# Variants of a minibinder against a Streptomyces Trm112 family protein

The target was a Trm112 family protein from Streptomyces, or possibly one domain of it.

Target sequence: MNPDDPLLKILACPLDKGPLVLLLPEEPGPDAGTDAPAGTGGAADQALYNPRLRRRYPILDGIPQLLPSSGEQVTEDEHERLLERAAS

Starting binder sequence: SNPSDALTLEEVARLAKKFMKMIYRVLKKKGKKKLFKKVFKEQFMDAILIRGKEYGVDLKELEEKLEKNMDEAIKEVDAELAAEAN

Modelled complex:
């Protein structure tokens, strides 16, 4: 799934039914053409994010996990970083 | 082409069918194809209906189309996988 995927237009957070944004893998200061090494648990490199409730839903095998129990709360520090990226 | 702000019934249904096919393909590869309709209905149906309502789409027509699209997605993926195995 990519940030411009039109599927994002028909998905919603299971809690507030609001829109979700795609999160890319976390890489502090990545260089162009360099991928994150294996070892981060890899299968959940992408996620859908609700910035209103600060909930992140993993994408496993290309399928977003959009059950209420599948969401994780995001720390305030991480939220601030994510909000800055989403706002740009 | 499409309006920039809203999707038509056909566009919502097409995007949903693309998503259905992706889900079914993954579940079939895991030996879990019987769970496809349950997974789609539990995790995604309400969201798609809510988005359709925001776009002004008739919800009854959308729901009927989504039900038909699930059957079509199964048939299409099964045919695609059979063709790939040849």
């Amino acid at each position: 799934m990519n940030p411009d995927d039109p599927l994002l237009k028909i998905l919603a957070c299971p809690l507030d039914k609001g829109p979700l944004v795609l999160l890319l893998p976390e890489e502090p200061g990545p260089d162009a053409g360099t991928d994150a090494p294996a070892g981060t648990g890899g299968a959940a490199d992408q996620a859908l994010y609700n910035p209103r409730l600060r909930r992140r839903y993993p994408i496993l095998d290309g399928i977003p996990q959009l059950l209420p129990s599948s969401g994780e709360q995001v720390t305030e520090d991480e939220h601030e970083r994510l909000l800055e990226r989403a706002a740009s | 082409s499409n309006p920039s702000d809203a999707l038509t019934l056909e566009e919502v249904a097409r995007l949903a069918k693309k998503f259905m096919k992706m889900i079914y393909r993954v579940l079939k590869k895991k030996g879990k194809k019987k769970l496809f309709k349950k997974v789609f209905k539990e995790q995604f149906m309400d969201a798609i209906l809510i988005r359709g309502k925001e776009y002004g789409v008739d919800l009854k027509e959308l729901e009927e189309k989504l039900e038909k699209n699930m059957d079509e997605a199964i048939k299409e993926v099964d045919a695609e996988l059979a063709a790939e195995a040849n």

All structures and binding effects here are model predictions and may differ from what experiments would show.

## Arg51Asp

Arg51, in binder helix 2, lay against target Lys9 and Ile10 and hydrogen-bonded to the backbone of target Leu11, Lys17 and Gly18. Our model suggested that Arg51Asp hindered recognition of the target.

Aspartate retained only the Ile10 contact and the bond to Leu11. A short, acidic side chain probably could not replace the reach and hydrogen-bond donors of arginine. The starting design remained the template, the best design so far and the basis for the next variant.

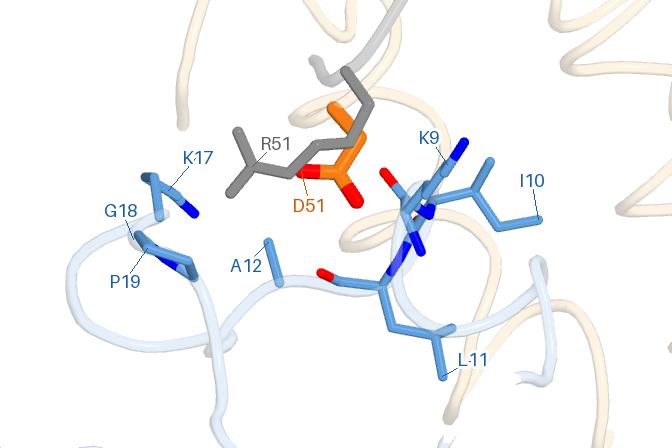
Arg51Asp near target Lys9 to Ala12 and Lys17 to Pro19, with the old side chain gray, the new one orange and target residues blue. These views use one predicted model apiece and draw its polar contacts as dashes; the description keeps to bonds found in a majority of the models.

## Phe19Ser

Phe19, in binder helix 1, rested on target Leu7, Leu11 and Pro64. Introduced into the binder, Phe19Ser lowered the predicted affinity and was not kept.

Serine reached only Leu7, and the contacts of binder Gln43 and Arg51 also shifted. The small polar side chain likely left much of this hydrophobic patch uncovered.

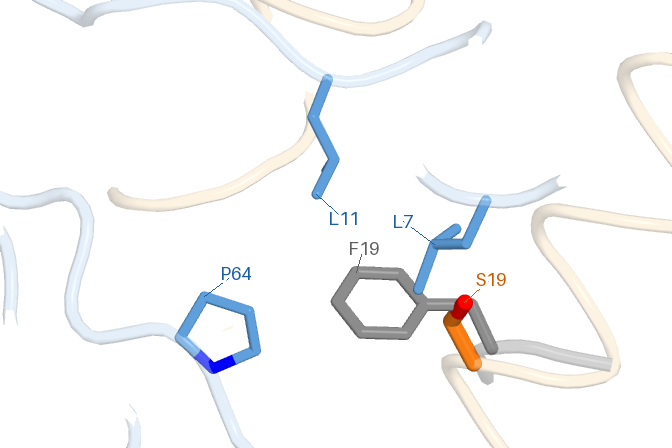
Phe19Ser with target Leu7, Leu11 and Pro64.

## Ile23Val

Ile23, in binder helix 1, touched target Ile63. With Ile23Val, the complex was predicted to form about as readily as before, and the template was unchanged.

Valine still met Ile63, while binder Arg51 gained a contact with target Pro19. The extra carbon of isoleucine appeared to contribute little.

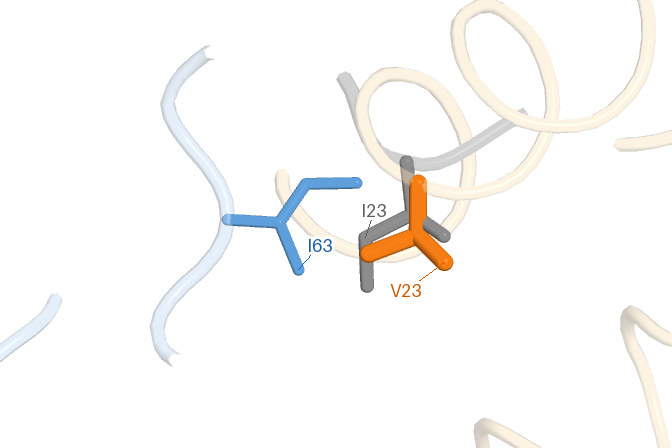
Ile23Val beside target Ile63.

## Phe44Tyr

Phe44, in binder helix 2, contacted target Leu11, Ile63 and Leu66. Phe44Tyr made predicted binding stronger, and this variant became the template.

Tyrosine kept the Leu66 contact, gave up those with Leu11 and Ile63, and hydrogen-bonded to the backbone of target Pro64. The gain plausibly came from its hydroxyl satisfying a polar backbone group while the ring continued to cover nonpolar surface.

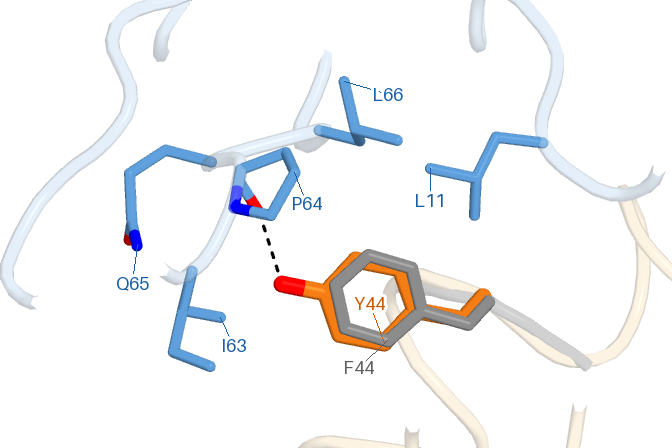
Phe44Tyr with target Leu11 and Ile63 to Leu66.

## Phe19Lys

In the new template, binder Phe19 still sat against target Leu7, Leu11 and Pro64. The computed effect of Phe19Lys on binding, judged against that template, was a large reduction, so phenylalanine stayed.

Lysine touched only Leu7. Although binder Gln43 and Tyr44 added contacts, target Asp61 lost both its contact with binder Val26 and its salt bridge to binder Lys30. Placing a charge on a hydrophobic patch was probably costly and may have unsettled the neighboring target loop.

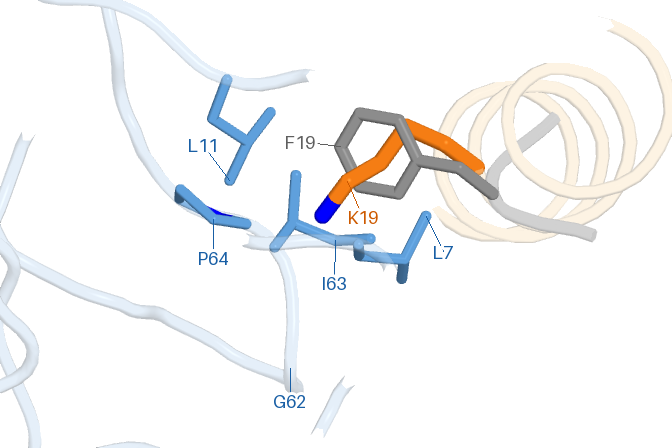
Phe19Lys with target Leu7, Leu11 and Gly62 to Pro64.

## Gln43Ala

Gln43, in binder helix 2, hydrogen-bonded to the backbone of target Leu66 and leaned on target Leu67. Our model suggested that Gln43Ala did not appreciably affect recognition, and the template was retained.

Alanine preserved the Leu67 contact without the hydrogen bond. Elsewhere, binder Val12 reached target Ile10, and binder Arg51 bonded to the backbone of target Lys9. Either the glutamine bond was worth little or these additions offset its loss.

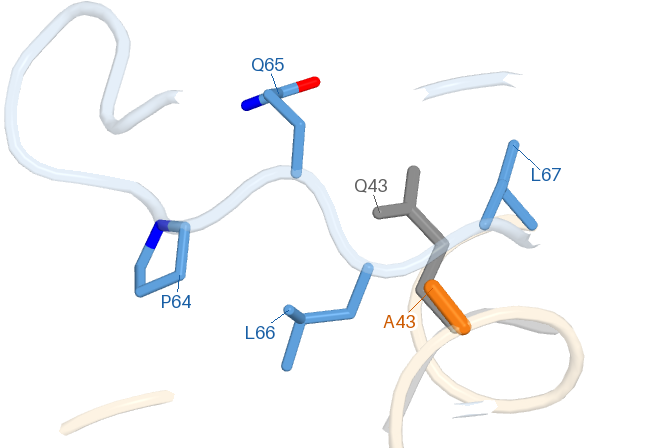
Gln43Ala alongside target Pro64 to Leu67.

## Ile48Ser

Ile48, in binder helix 2, was seated against target Ile10. Introducing Ile48Ser compromised the modelled affinity, and the mutation was set aside.

Serine only grazed Ile10, though binder Leu15 picked up target Leu7. The likely cost was the loss of a close hydrophobic fit between the two isoleucines.

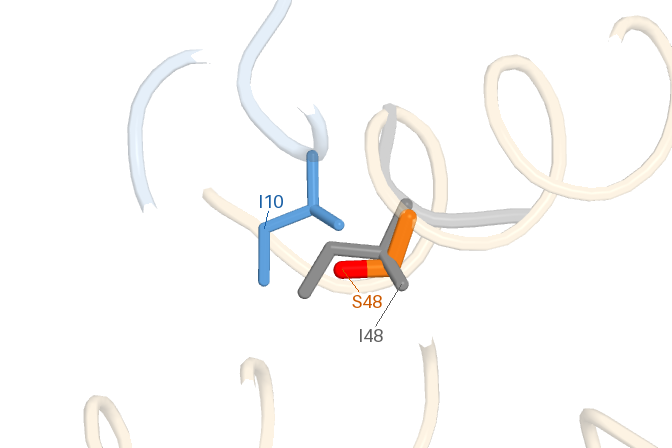
Ile48Ser beside target Ile10.

## Phe19Tyr

This mutation added a hydroxyl to binder Phe19, whose ring met target Leu7, Leu11 and Pro64. When the binder carried Phe19Tyr, the complex was expected to form less readily, so the template stood.

Tyrosine held on to Leu7 and Pro64 but exchanged Leu11 for target Ile63, and binder Val12 gained target Ile10. Together with the serine and lysine results, this suggested that the site preferred a large, wholly nonpolar side chain. Unlike the hydroxyl at binder position 44, this one found no hydrogen-bond partner on the target.

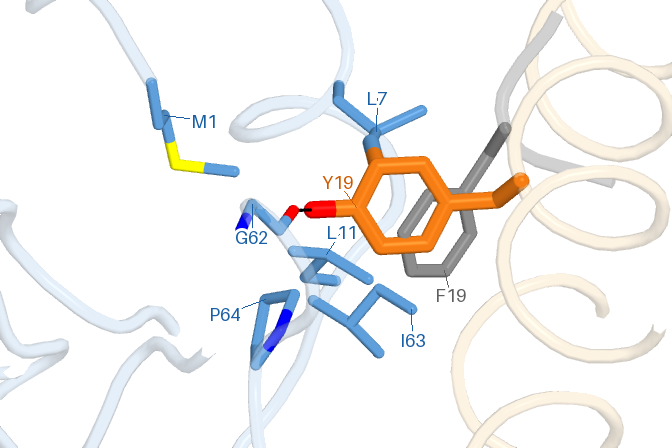
Phe19Tyr with target Leu7, Leu11, Ile63 and Pro64.

## Ile48Tyr

An aromatic ring replaced the branched side chain of binder Ile48, which adjoined target Ile10. Ile48Tyr made predicted binding much weaker and was not adopted.

Tyrosine still contacted Ile10, while binder Val26 lost touch with target Asp61. These changes did not readily explain so large a drop, although the bulky ring may have fitted poorly in a space suited to isoleucine.

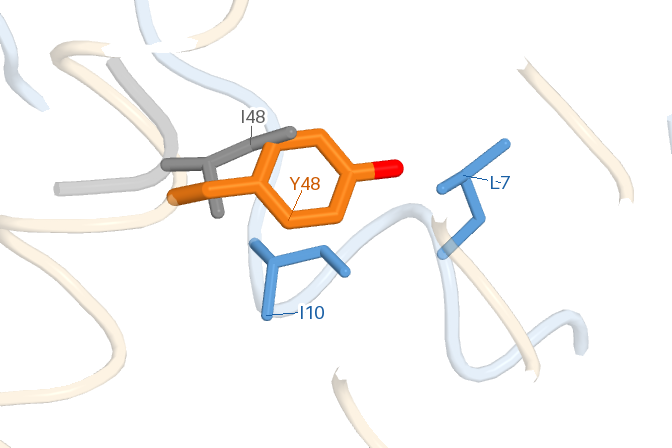
Ile48Tyr with target Leu7 and Ile10.

## Ile48Arg

Binder Ile48, the partner of target Ile10, was next exchanged for a long, charged residue. Relative to the template, the predicted effect of Ile48Arg was a reduction in binding, and isoleucine was kept.

Arginine left Ile10 and only brushed target Ala12 and Lys17. Binder Leu49 now met Ala12 and formed a backbone hydrogen bond with it, whereas binder Ala47 and Ile50 lost Ala12 and Lys17, respectively. Binder Gln43 also lost its bond to target Leu66. Helix 2 seemed to have shifted on the target, perhaps because the nonpolar site could not accommodate arginine.

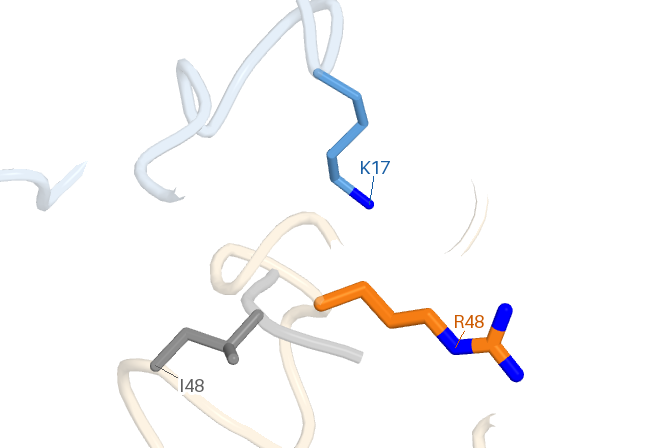
Ile48Arg near target Lys17, with the old binder superimposed on the new pose.

## Ala16Ile

Ala16, in binder helix 1, made only marginal contact with target Ile10. Our model suggested that Ala16Ile impaired recognition, and it was not carried forward.

Isoleucine engaged Ile10 directly, as did binder Leu7 and Val12, and binder Met22 gained target Gly62. These added contacts did not account for the decline. Crowding around Ile10 was one possible cause.

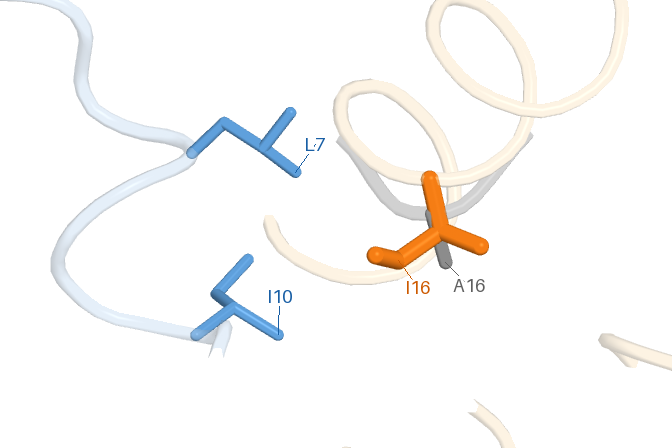
Ala16Ile with target Leu7 and Ile10.

## Ala47Val

Ala47, in binder helix 2, touched Ala12 in a target loop. Introduced into the binder, Ala47Val gave an improved predicted affinity and joined Phe44Tyr in the template.

Valine had the same partner, and binder Arg51 gained a hydrogen bond to the backbone of target Lys9. The modestly larger nonpolar side chain probably filled the space beside Ala12 more completely.

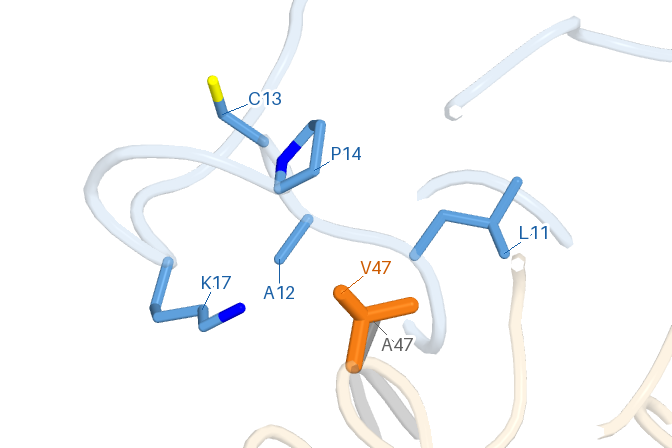
Ala47Val with target Leu11 to Pro14 and Lys17.

## Met22Tyr

Met22, in binder helix 1, lay on target Ile63. With Met22Tyr, the complex was predicted to form about as readily as with the template, which kept methionine.

Tyrosine spanned target Asp61, Gly62 and Ile63 and hydrogen-bonded to the Asp61 backbone. However, binder Phe19 parted from Ile63, and binder Val26 from Asp61. The ring may simply have taken over surface that its neighbors had covered.

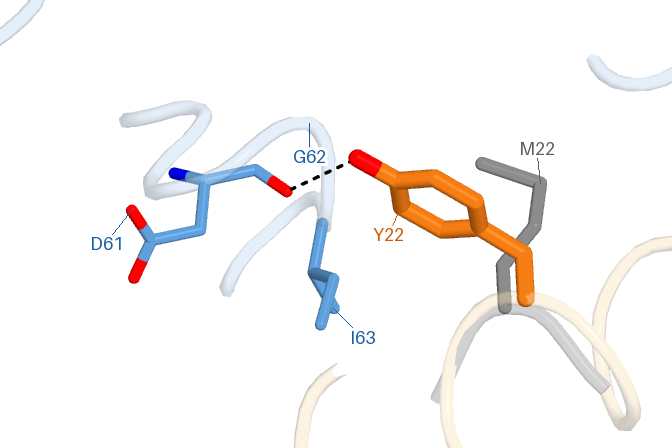
Met22Tyr with target Asp61, Gly62 and Ile63.

## Leu15Ile

Leu15, in binder helix 1, contacted Pro6 and Ile10 on a target helix. Leu15Ile made computed binding stronger and was added to the template.

Isoleucine kept those partners and also reached target Leu7. Because leucine and isoleucine are isomers, the benefit likely arose from shape, with branching nearer the backbone better matching this helical face.

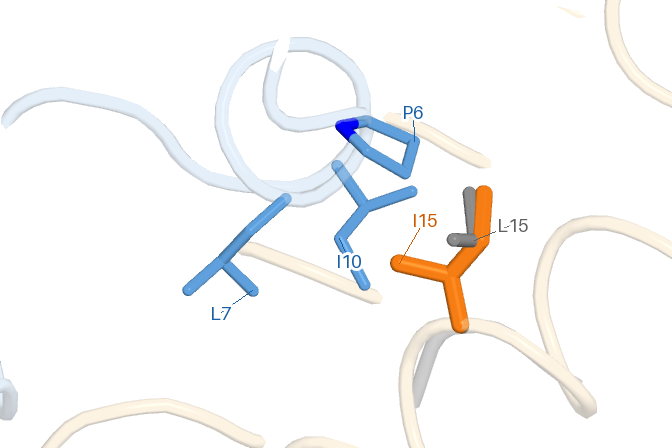
Leu15Ile with target Pro6, Leu7 and Ile10.

## Glu64Lys

Glu64, in binder helix 3, had no persistent contact with the target. Judged against the template, the predicted effect of Glu64Lys on binding was essentially neutral, and the mutation was not retained.

Lysine likewise found no lasting partner, so the charge reversal was probably too far from the interface to matter.

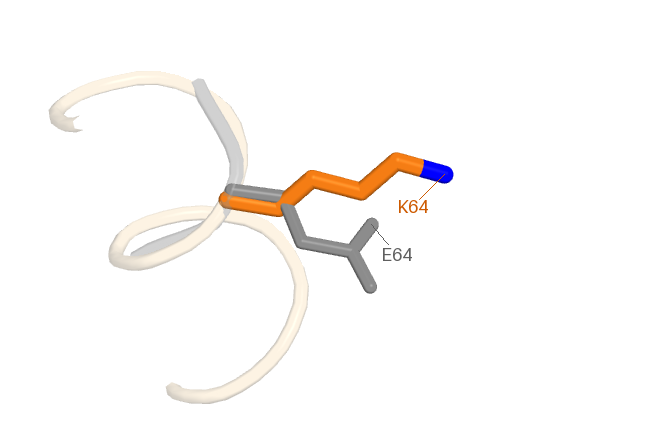
Glu64Lys, with no target residue near enough to be drawn.

## Tyr44Leu

Binder Tyr44 hydrogen-bonded to the backbone of target Pro64 and rested against target Leu66. Our model suggested that Tyr44Leu severely hindered recognition, so tyrosine remained.

Leucine touched Pro64 but lost the hydrogen bond and the Leu66 contact. Binder Phe19 also separated from target Ile63, while binder Arg51 gained a bond to the backbone of target Leu11. Both ring and hydroxyl probably mattered, although this variant removed them together.

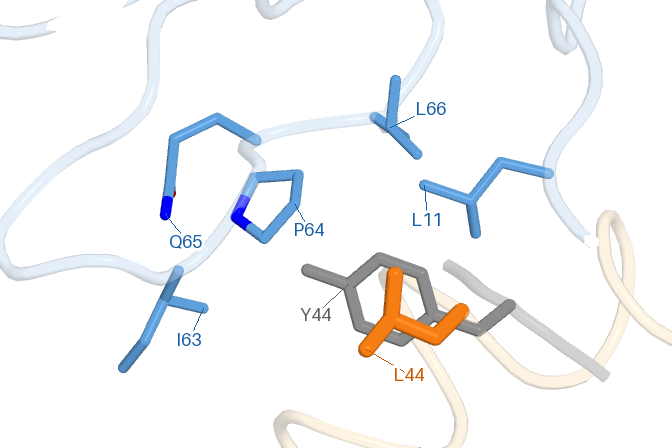
Tyr44Leu with target Leu11 and Ile63 to Leu66.

## Leu15Ile/Phe44Tyr/Ala47Val

The best design overall carried Leu15Ile/Phe44Tyr/Ala47Val. It was predicted to bind far better than the starting design, and its interface was modelled with confidence.

Final binder sequence: SNPSDALTLEEVARIAKKFMKMIYRVLKKKGKKKLFKKVFKEQYMDVILIRGKEYGVDLKELEEKLEKNMDEAIKEVDAELAAEAN

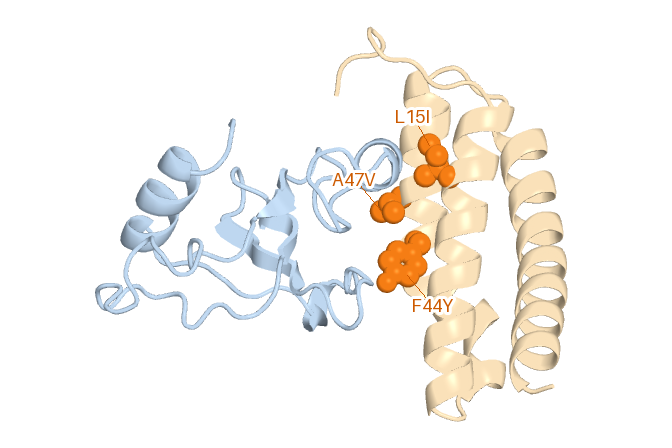
The final complex, with the target pale blue, the binder pale orange and the Leu15Ile/Phe44Tyr/Ala47Val side chains as orange spheres.

The predictions favored a binder that laid closely fitting nonpolar side chains over two target segments, Pro6 to Ala12 and Asp61 to Leu67, and offered hydrogen bonds to their backbone. On binder helix 1, this meant isoleucine at position 15 and phenylalanine at 19, with a small alanine at 16. On helix 2, it meant branched aliphatic residues at 47 and 48 (valine and isoleucine), tyrosine at 44 to bond to target Pro64, and arginine at 51 to reach the backbone around target Lys9. Binder positions 22, 23, 43 and 64 each tolerated the one substitution tested.

The predictions disfavored polar or charged groups at binder positions 19 and 48, isoleucine's bulk at 16, leucine at 44 and a short acid at 51. The largest predicted losses came from lysine at 19, tyrosine at 48 and leucine at 44. Extra contacts alone did not ensure better predicted binding, and the favored mutations were all small adjustments of shape or hydrogen bonding at positions already touching the target.